# Nanobody mutations at a surface of YdeE

This site on YdeE, a transcriptional regulator from Bacillales, mixes acidic and other polar side chains on helices with aromatic rings in loops. A binder has to cover the nonpolar surface while replacing the hydrogen bonds that the polar groups would otherwise make with water.

Target sequence: MMLLDDIEIVMKPEIKLVGYQAQASLNEDIQGNIVRNLRAKLKLDAPHVPNMKDAGMYLIQIYPDVEWTPDVVFTHIVAIEVQESQQIAEQMITHTVPAGRFIRFIHAGSEAEIDETYHAVNDWLVNNGYDEPRAFDMEHWAEAMLSGEEETQIQIYVPI

Starting nanobody: QVQLQESGGGLVQAGGSLRLSCAASGRTDGILAIGWFRKAPGKEREFVAAIYRSSGNAYYADSVKGRFAFSRDNAKNTVYLQMNSLKPEDTAVYYCVANTNPFTALTTEKGYDYWGQGTQVTVSS

A model of the two together, with the target as the first chain:
């Protein structure tokens, strides 16, 4: 469920990330739990990452400029924020989100319901004049939400 | 490929009821939501309602809220739209639609990758 009262335009500084990426379609991710497994792996590895800024996790979804089908492959990055990008484990990657303006949306509810939130996000964007294609979306999962079984609030950032 | 087959349209007097059905076949694993659009003569296609496959949550256009309701068959590939308290303004061709893209709007035509051929609903005064 999207919380309509919590929609806000925010300026974010540059965000330096380290973590894991995968190239996968929606169907491949659903079948193989690809992002969920990357998040679980990162949860185990994060305490050993130097210069970690906080224990929350980011999901970056980078979209190709093609017609959508659930078999179109796109990039998924599961990562933590660091103060500086340093030499990291061989299997990890770095990614930098540029400083810029975002619209922040809040998803409240289970992870299984997030597609409904994304539909509501896109309805809001169209109705408010933000209907240009975007290159990526960013989610932030606070540490408390990653460890809890309770209702979660996931921050969704849409670049503008 | 997804095929959508509508049925249940027809002629009804104002205040009456109809139940539309939509059966999906083919590669249905990727369907996130099934819904309805309608086109009245001289008007643009407009969103009527959609139901999410995973949660069963349904969303309705303001013009039909409280009068139209979804239900689902145990087969999970067929949805029904119960249309009650029908008005002449509800006269239109009704199209079943299916969404496979989580990153698009559901209240616009662009949100739907698959469209049925349509079923006529006529509400006489």
């Amino acid at each position: 469920m999207m919380l309509l009262d919590d929609i806000e335009i925010v300026m974010k500084p540059e965000i330096k990330l380290v973590g894991y990426q995968a190239q996968a379609s929606l169907n491949e991710d659903i079948q193989g739990n690809i992002v969920r497994n990357l998040r679980a792996k990162l949860k185990l590895d994060a305490p050993h990452v130097p210069n970690m800024k906080d224990a929350g996790m980011y999901l970056i979804q980078i979209y190709p400029d093609v017609e959508w089908t659930p078999d179109v492959v796109f990039t998924h990055i599961v990562a933590i924020e660091v103060q500086e990008s340093q030499q990291i484990a061989e299997q990890m990657i770095t990614h930098t989100v540029p400083a810029g303006r975002f619209i922040r949306f809040i998803h409240a509810g289970s992870e299984a319901e997030i597609d409904e939130t994304y539909h509501a996000v896109n309805d809001w964007l169209v109705n408010n004049g933000y209907d240009e294609p975007r290159a990526f979306d960013m989610e932030h999962w606070a540490e408390a939400m990653l460890s809890g079984e309770e209702e979660t609030q996931i921050q969704i950032y849409v670049p503008i | 490929q997804v095929q959508l087959q509508e049925s249940g349209g027809g002629l009804v007097q104002a205040g009456g009821s109809l139940r539309l059905s939509c059966a999906a076949s083919g590669r249905t694993d990727g369907i996130l939501a099934i819904g309805w659009f309608r086109k009245a003569p001289g008007k643009e296609r407009e969103f009527v309602a959609a139901i999410y496959r995973s949660s069963g949550n349904a969303y309705y256009a303001d013009s039909v809220k409280g009068r139209f309701a979804f239900s689902r068959d145990n087969a999970k590939n067929t949805v029904y739209l119960q249309m009650n308290s029908l008005k002449p303004e509800d006269t239109a061709v009704y199209y079943c639609v299916a969404n496979t893209n989580p990153f698009t709007a559901l209240t616009t035509e662009k949100g739907y990758d698959y469209w049925g051929q349509g079923t006529q609903v006529t509400v006489s005064s």

All structures and binding outcomes here are computed, and none is measured. Numbering is sequential along each chain. Each mutant is made from, and compared with, the template, meaning the best design so far.

## L32P/N99S/P102G

L32 in CDR1 rests against target H119. In CDR3, N99 hydrogen-bonds to that histidine, and P102 contacts target L26, W68 and D115. The mutant is predicted to bind far worse and is discarded. It has no reliable pose, possibly because moving prolines in and out reshapes both loops.

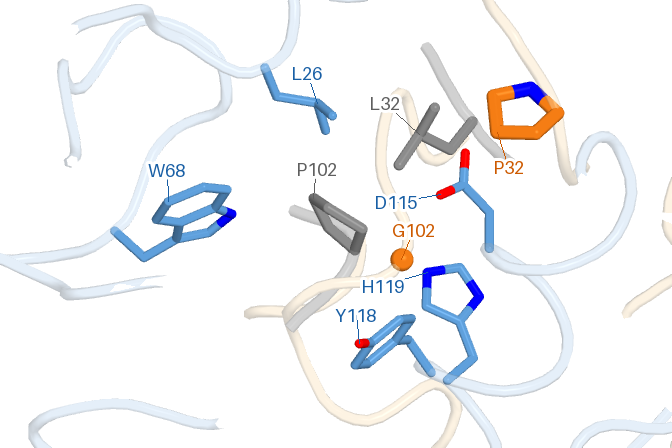
P102G and L32P near target L26, W68 and H119, with old side chains gray, new ones orange and target residues blue. Each close-up shows one of several predicted models, with close polar atoms joined by dashes; only those that persist from model to model count as bonds in the text.

## N101D/P102W/T104S

N101 and P102 both contact target W68, the N101 backbone bonds to target H119, and T104 grazes target H119 and N122. These mutations produce much weaker predicted binding and are dropped. No dependable pose emerges. Tryptophan may crowd the site, but its effect is not isolated.

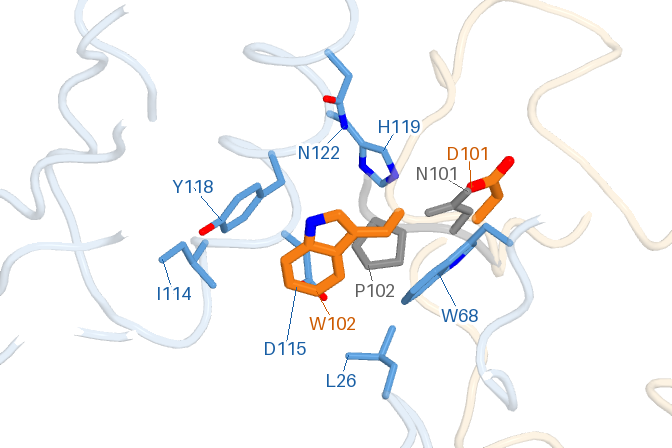
P102W and N101D near target L26, W68, D115 and H119.

## N101D

This mutant changes only N101, the asparagine against target W68. Compared with the template, it is predicted to reduce affinity and is set aside. Its placement is uncertain. Aspartate has nearly the same shape, so the added charge may be costly in this background.

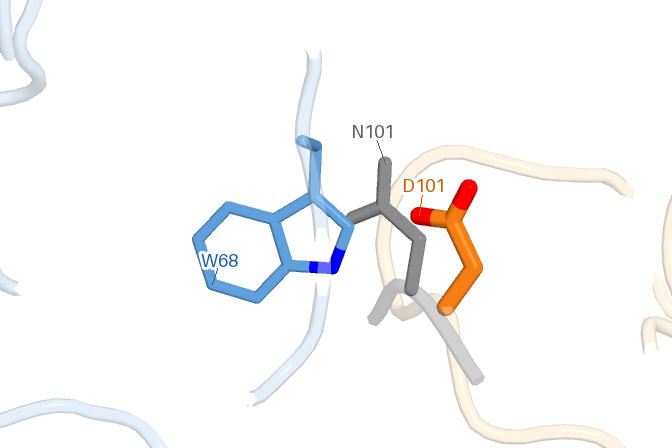
N101D beside target W68.

## N99D

N99 hydrogen-bonds to target H119. If it becomes aspartate, the nanobody is expected to bind far worse, so asparagine stays. No clear pose results. The position may need the amide's hydrogen-bond donor or tolerate a buried charge poorly.

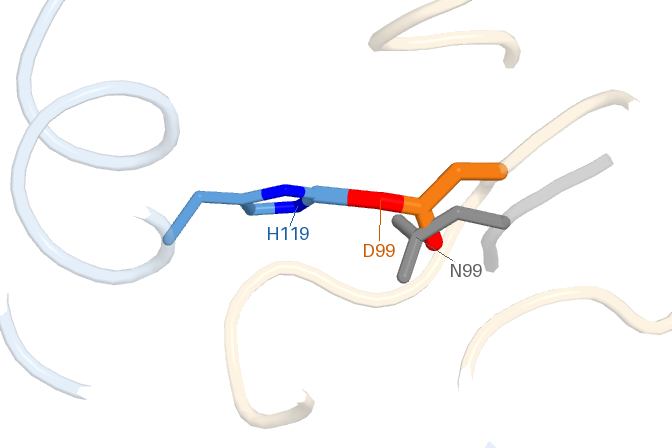
N99D beside target H119.

## G30F/S55D/Y59V

G30 in CDR1 has no stable contact. In CDR2, S55 hydrogen-bonds to target E116, which Y59 brushes. The mutant's modelled grip loosens greatly, and the template stands. The pose is unresolved, but repulsion between D55 and the target glutamate is a plausible contributor.

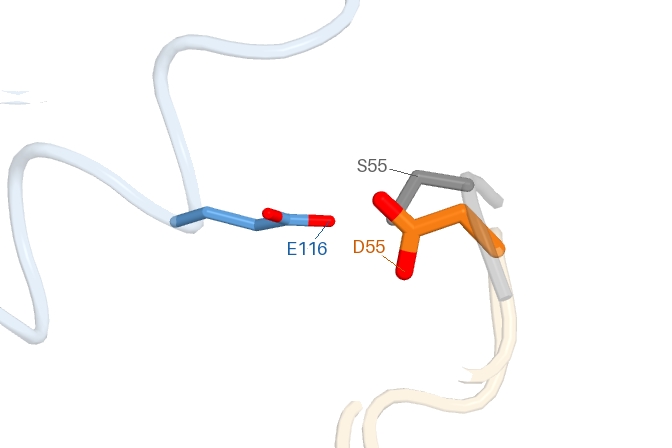
S55D beside target E116.

## G30I/Y59Q/L106V

G30 and Y59 make little contact, whereas L106 in CDR3 lies against target H119 and bonds through its backbone to target D123. The computed call is far worse, and the mutant is rejected. With no trustworthy pose, the cause is unclear, though valine may be too short to reach the histidine.

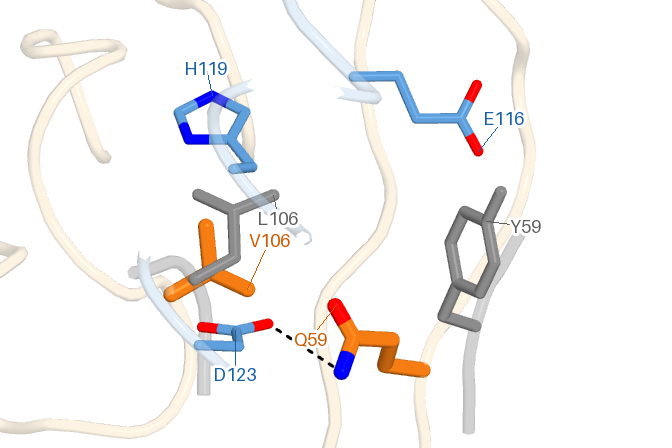
L106V and Y59Q near target E116, H119 and D123.

## G30F

G30, which lacks a steady partner, now changes alone. The mutant is predicted to bind better and becomes the template. F30 packs against target N27, suggesting that the ring adds contact surface that glycine cannot supply. The loss with G30F/S55D/Y59V therefore likely involves its CDR2 mutations.

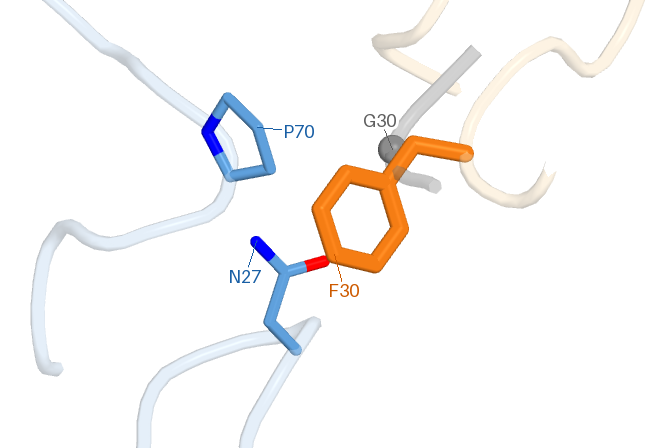
G30F near target N27 and P70.

## Y52F

Y52 in CDR2 lies against target E116 and H119 and hydrogen-bonds to the latter. Removing its hydroxyl produces weaker predicted binding, so tyrosine stays. The ring still packs, but its bond to target H119 disappears, as does that of the N101 backbone. The hydroxyl seems to steady this region, and new F30 contacts with target P70 and D71 do not compensate.

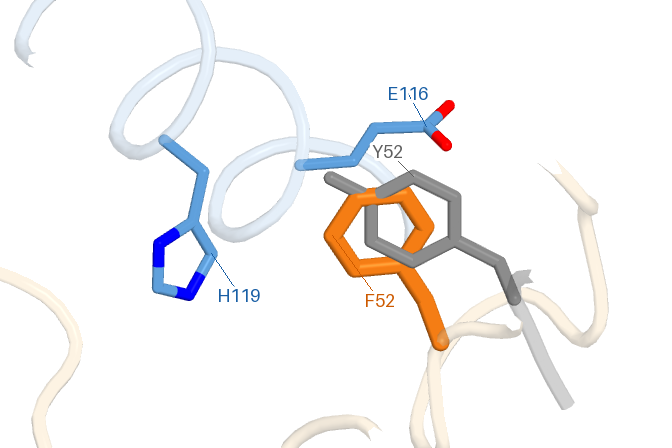
Y52F beside target E116 and H119.

## N101D/F103R/L106Y

N101 touches target W68, F103 sits among target Y63, W68 and F74, and L106 contacts target H119 and D123. The combination is predicted to enhance affinity and becomes the template.

D101 keeps the asparagine's contacts. R103 retains target Y63 and W68, while Y106 additionally reaches target A120 and M2, bonding to the M2 backbone. In CDR1, D29 gains a bond to target N27, and F30 shifts from that residue to target T69. Arginine can lie against aromatic rings and may offset the charge of D101, which is unfavorable alone, but no single mutation can be credited.

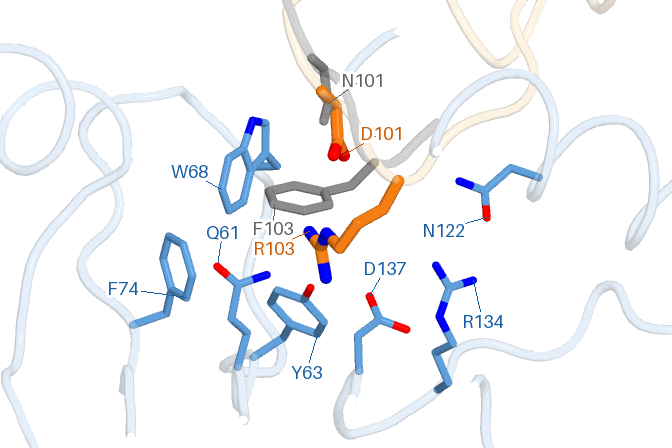
F103R and N101D near target Y63, W68 and F74.

## N57S

N57 in CDR2 hydrogen-bonds to target E113 and E116. If it is shortened to serine, the nanobody is expected to bind worse, so the template stands. S57 only grazes target E116, and Y52, N99 and D101 lose their bonds to target H119. Despite new bonds elsewhere, asparagine's reach appears to help align the interface.

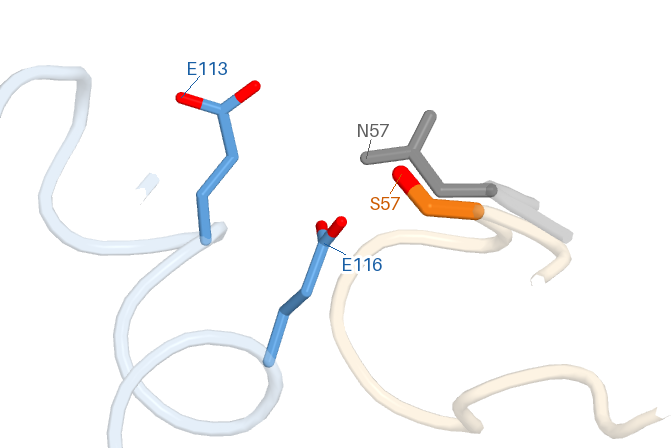
N57S near target E113 and E116.

## F30L

F30 now covers target T69, P70 and D71. With leucine, the predicted grip loosens sharply, and phenylalanine is kept. No credible pose is found. A broad, flat ring may fit this loop better than a branched side chain.

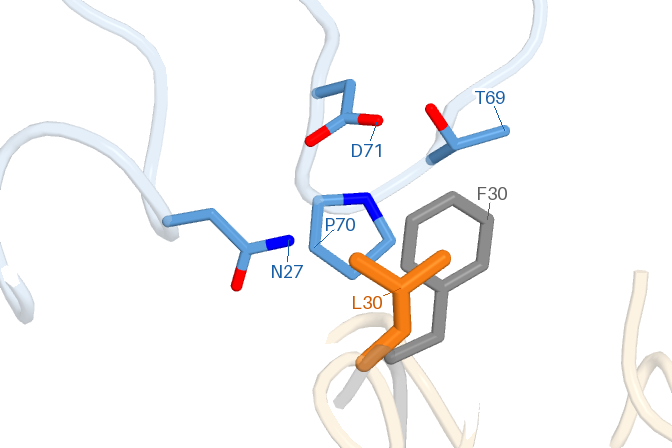
F30L laid onto the template's pose, near target T69, P70 and D71.

## N57S/T104S/A105S

N57 bonds to target E113 and E116, T104 skims target H119 and N122, and A105 touches target D123. The computed call is worse, and nothing carries forward. Yet S57 bonds to target E116, the S104 backbone to target H119 and N122, and S105 to target D123. These contacts do not explain the loss, although N57S is also unfavorable alone.

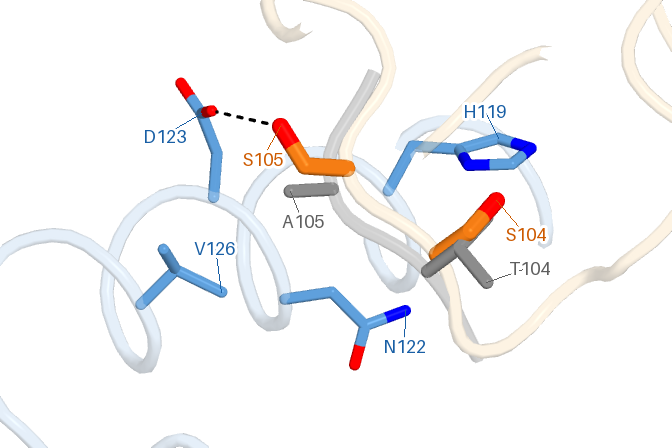
A105S and T104S near target H119, N122 and D123.

## P102L

P102 rests on target W68, and its backbone bonds to target N122. The mutant is predicted to bind worse, so proline remains. Leucine keeps the backbone bond but contacts target D115 in place of W68. Proline's compact ring may both suit the tryptophan and hold CDR3 in shape.

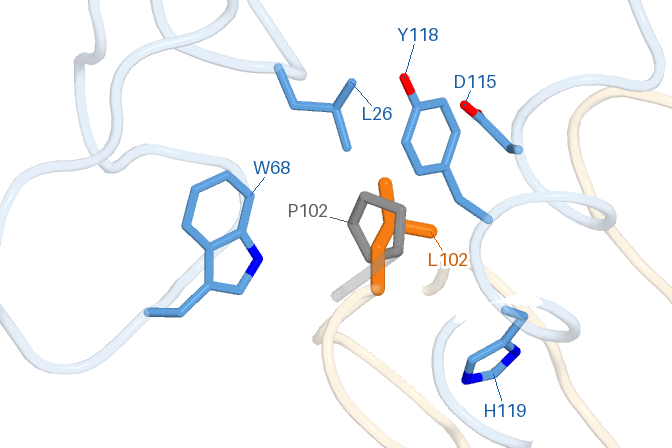
P102L near target L26, W68 and D115.

## Y52R/R103S/T107E

Y52 engages target E116 and H119, R103 contacts target Y63 and W68, and T107 bonds to target D123 through side chain and backbone. Replacing them produces much weaker predicted binding, and the mutant is dropped. Its pose is indeterminate. Lost packing and a glutamate placed near target D123 could both contribute.

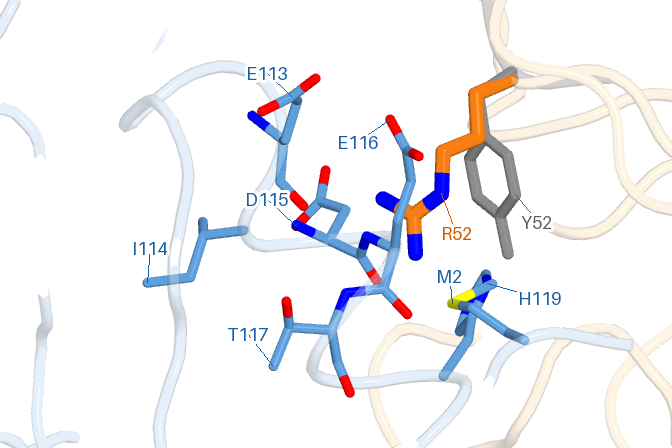
Y52R laid onto the template's pose, near target D115, E116 and H119.

## D29H

D29 hydrogen-bonds to target N27 but sits near the like charge of target D71. Histidine is predicted to reduce affinity greatly and is not adopted. The mutant cannot be placed reliably. Aspartate's bond, or its influence on loop shape, may outweigh the repulsion.

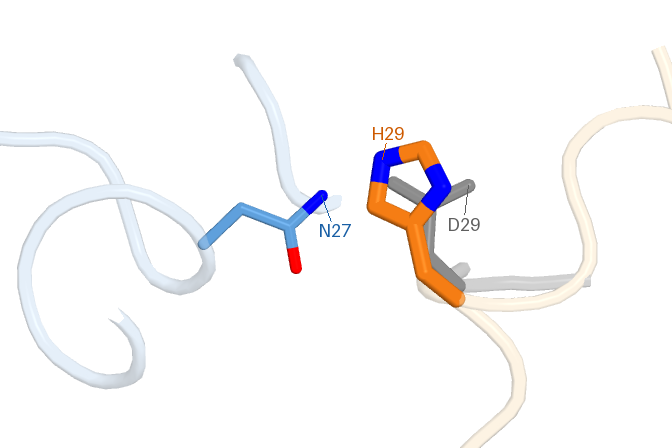
D29H laid onto the template's pose, beside target N27.

## L32I/T104S/Y106L

L32 and T104 make only glancing contacts around target H119, while Y106 spans target M2, H119, A120 and D123. With these mutations, the nanobody is expected to bind better, and it becomes the template.

I32 and S104 remain peripheral, and the restored L106 keeps only target H119 and D123. P102 regains target D115 and the R103 backbone bonds to target N122, while N57 loses its bond to target E113. CDR3 may seat better, but the contacts neither clearly explain the gain nor assign it to one mutation.

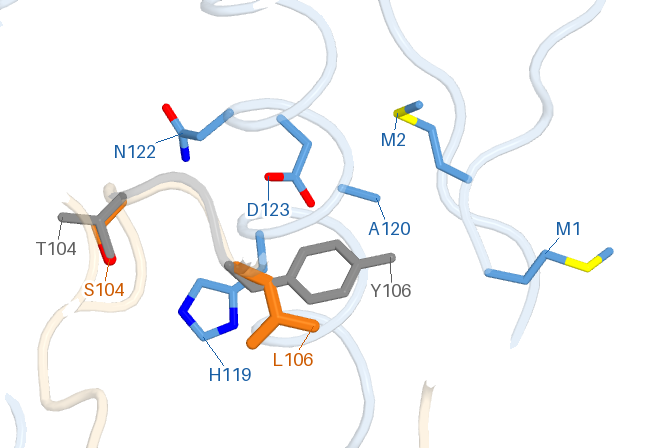
Y106L and T104S near target M2, H119, N122 and D123.

## Y52L/N57H/P102Y

Y52 bonds to target H119, N57 bonds to target E116, and P102 nestles against target L26, W68 and D115. The mutant's modelled grip loosens drastically, leaving the template unchanged. No convincing pose forms, perhaps because CDR2 loses hydrogen bonds while tyrosine crowds the proline's site.

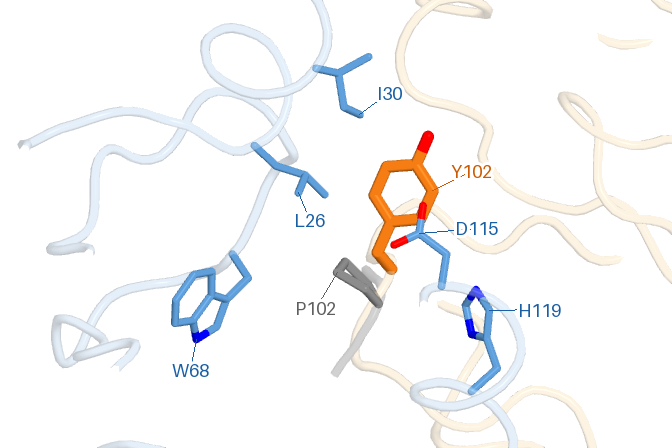
P102Y near target L26, W68 and D115.

## Y52H/R103Q/L106Q

Y52 and L106 both lie against target H119, and R103 against target Y63 and W68. The computed call is far worse, and the mutant is discarded. Its binding geometry is uncertain, but the replacements may pack less well against these rings.

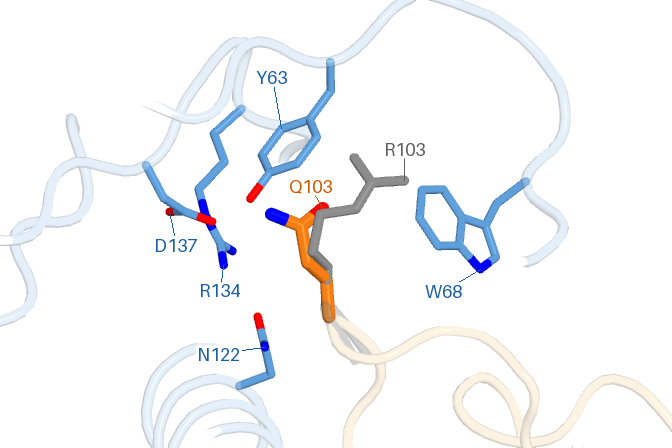
R103Q laid onto the template's pose, near target Y63, W68 and N122.

## G30F/L32I/N101D/F103R/T104S

The best design carries these net mutations. It is predicted to bind far better than the starting nanobody, through a confidently modelled interface.

Final sequence: QVQLQESGGGLVQAGGSLRLSCAASGRTDFIIAIGWFRKAPGKEREFVAAIYRSSGNAYYADSVKGRFAFSRDNAKNTVYLQMNSLKPEDTAVYYCVANTDPRSALTTEKGYDYWGQGTQVTVSS

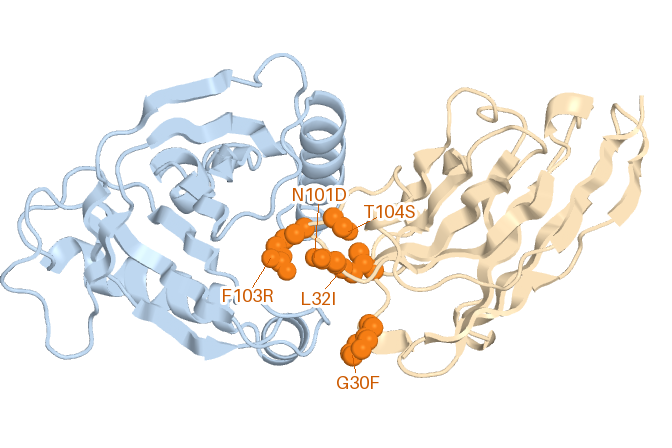
The final complex, with the target pale blue, the binder pale orange and side chains that differ from the start as orange spheres.

The predictions favor a binder that surrounds target H119 with a tyrosine at 52, a neutral amide at 99 and a packing side chain such as leucine at 106. Neutral hydrogen-bond donors suit the acids: S55, N57 and Y59 meet target E116, and T107 meets target D123. Around target W68, the preference is for proline at 102, with D101 and R103 supported only in combination. In CDR1, it is for an aromatic ring at 30 against target T69, P70 and D71, and aspartate at 29 facing target N27.

The same predictions argue against removing the Y52 hydroxyl, shortening N57, making position 99 acidic or replacing P102. Acids facing target E116 or D123 also look risky, though that evidence comes only from combined mutations.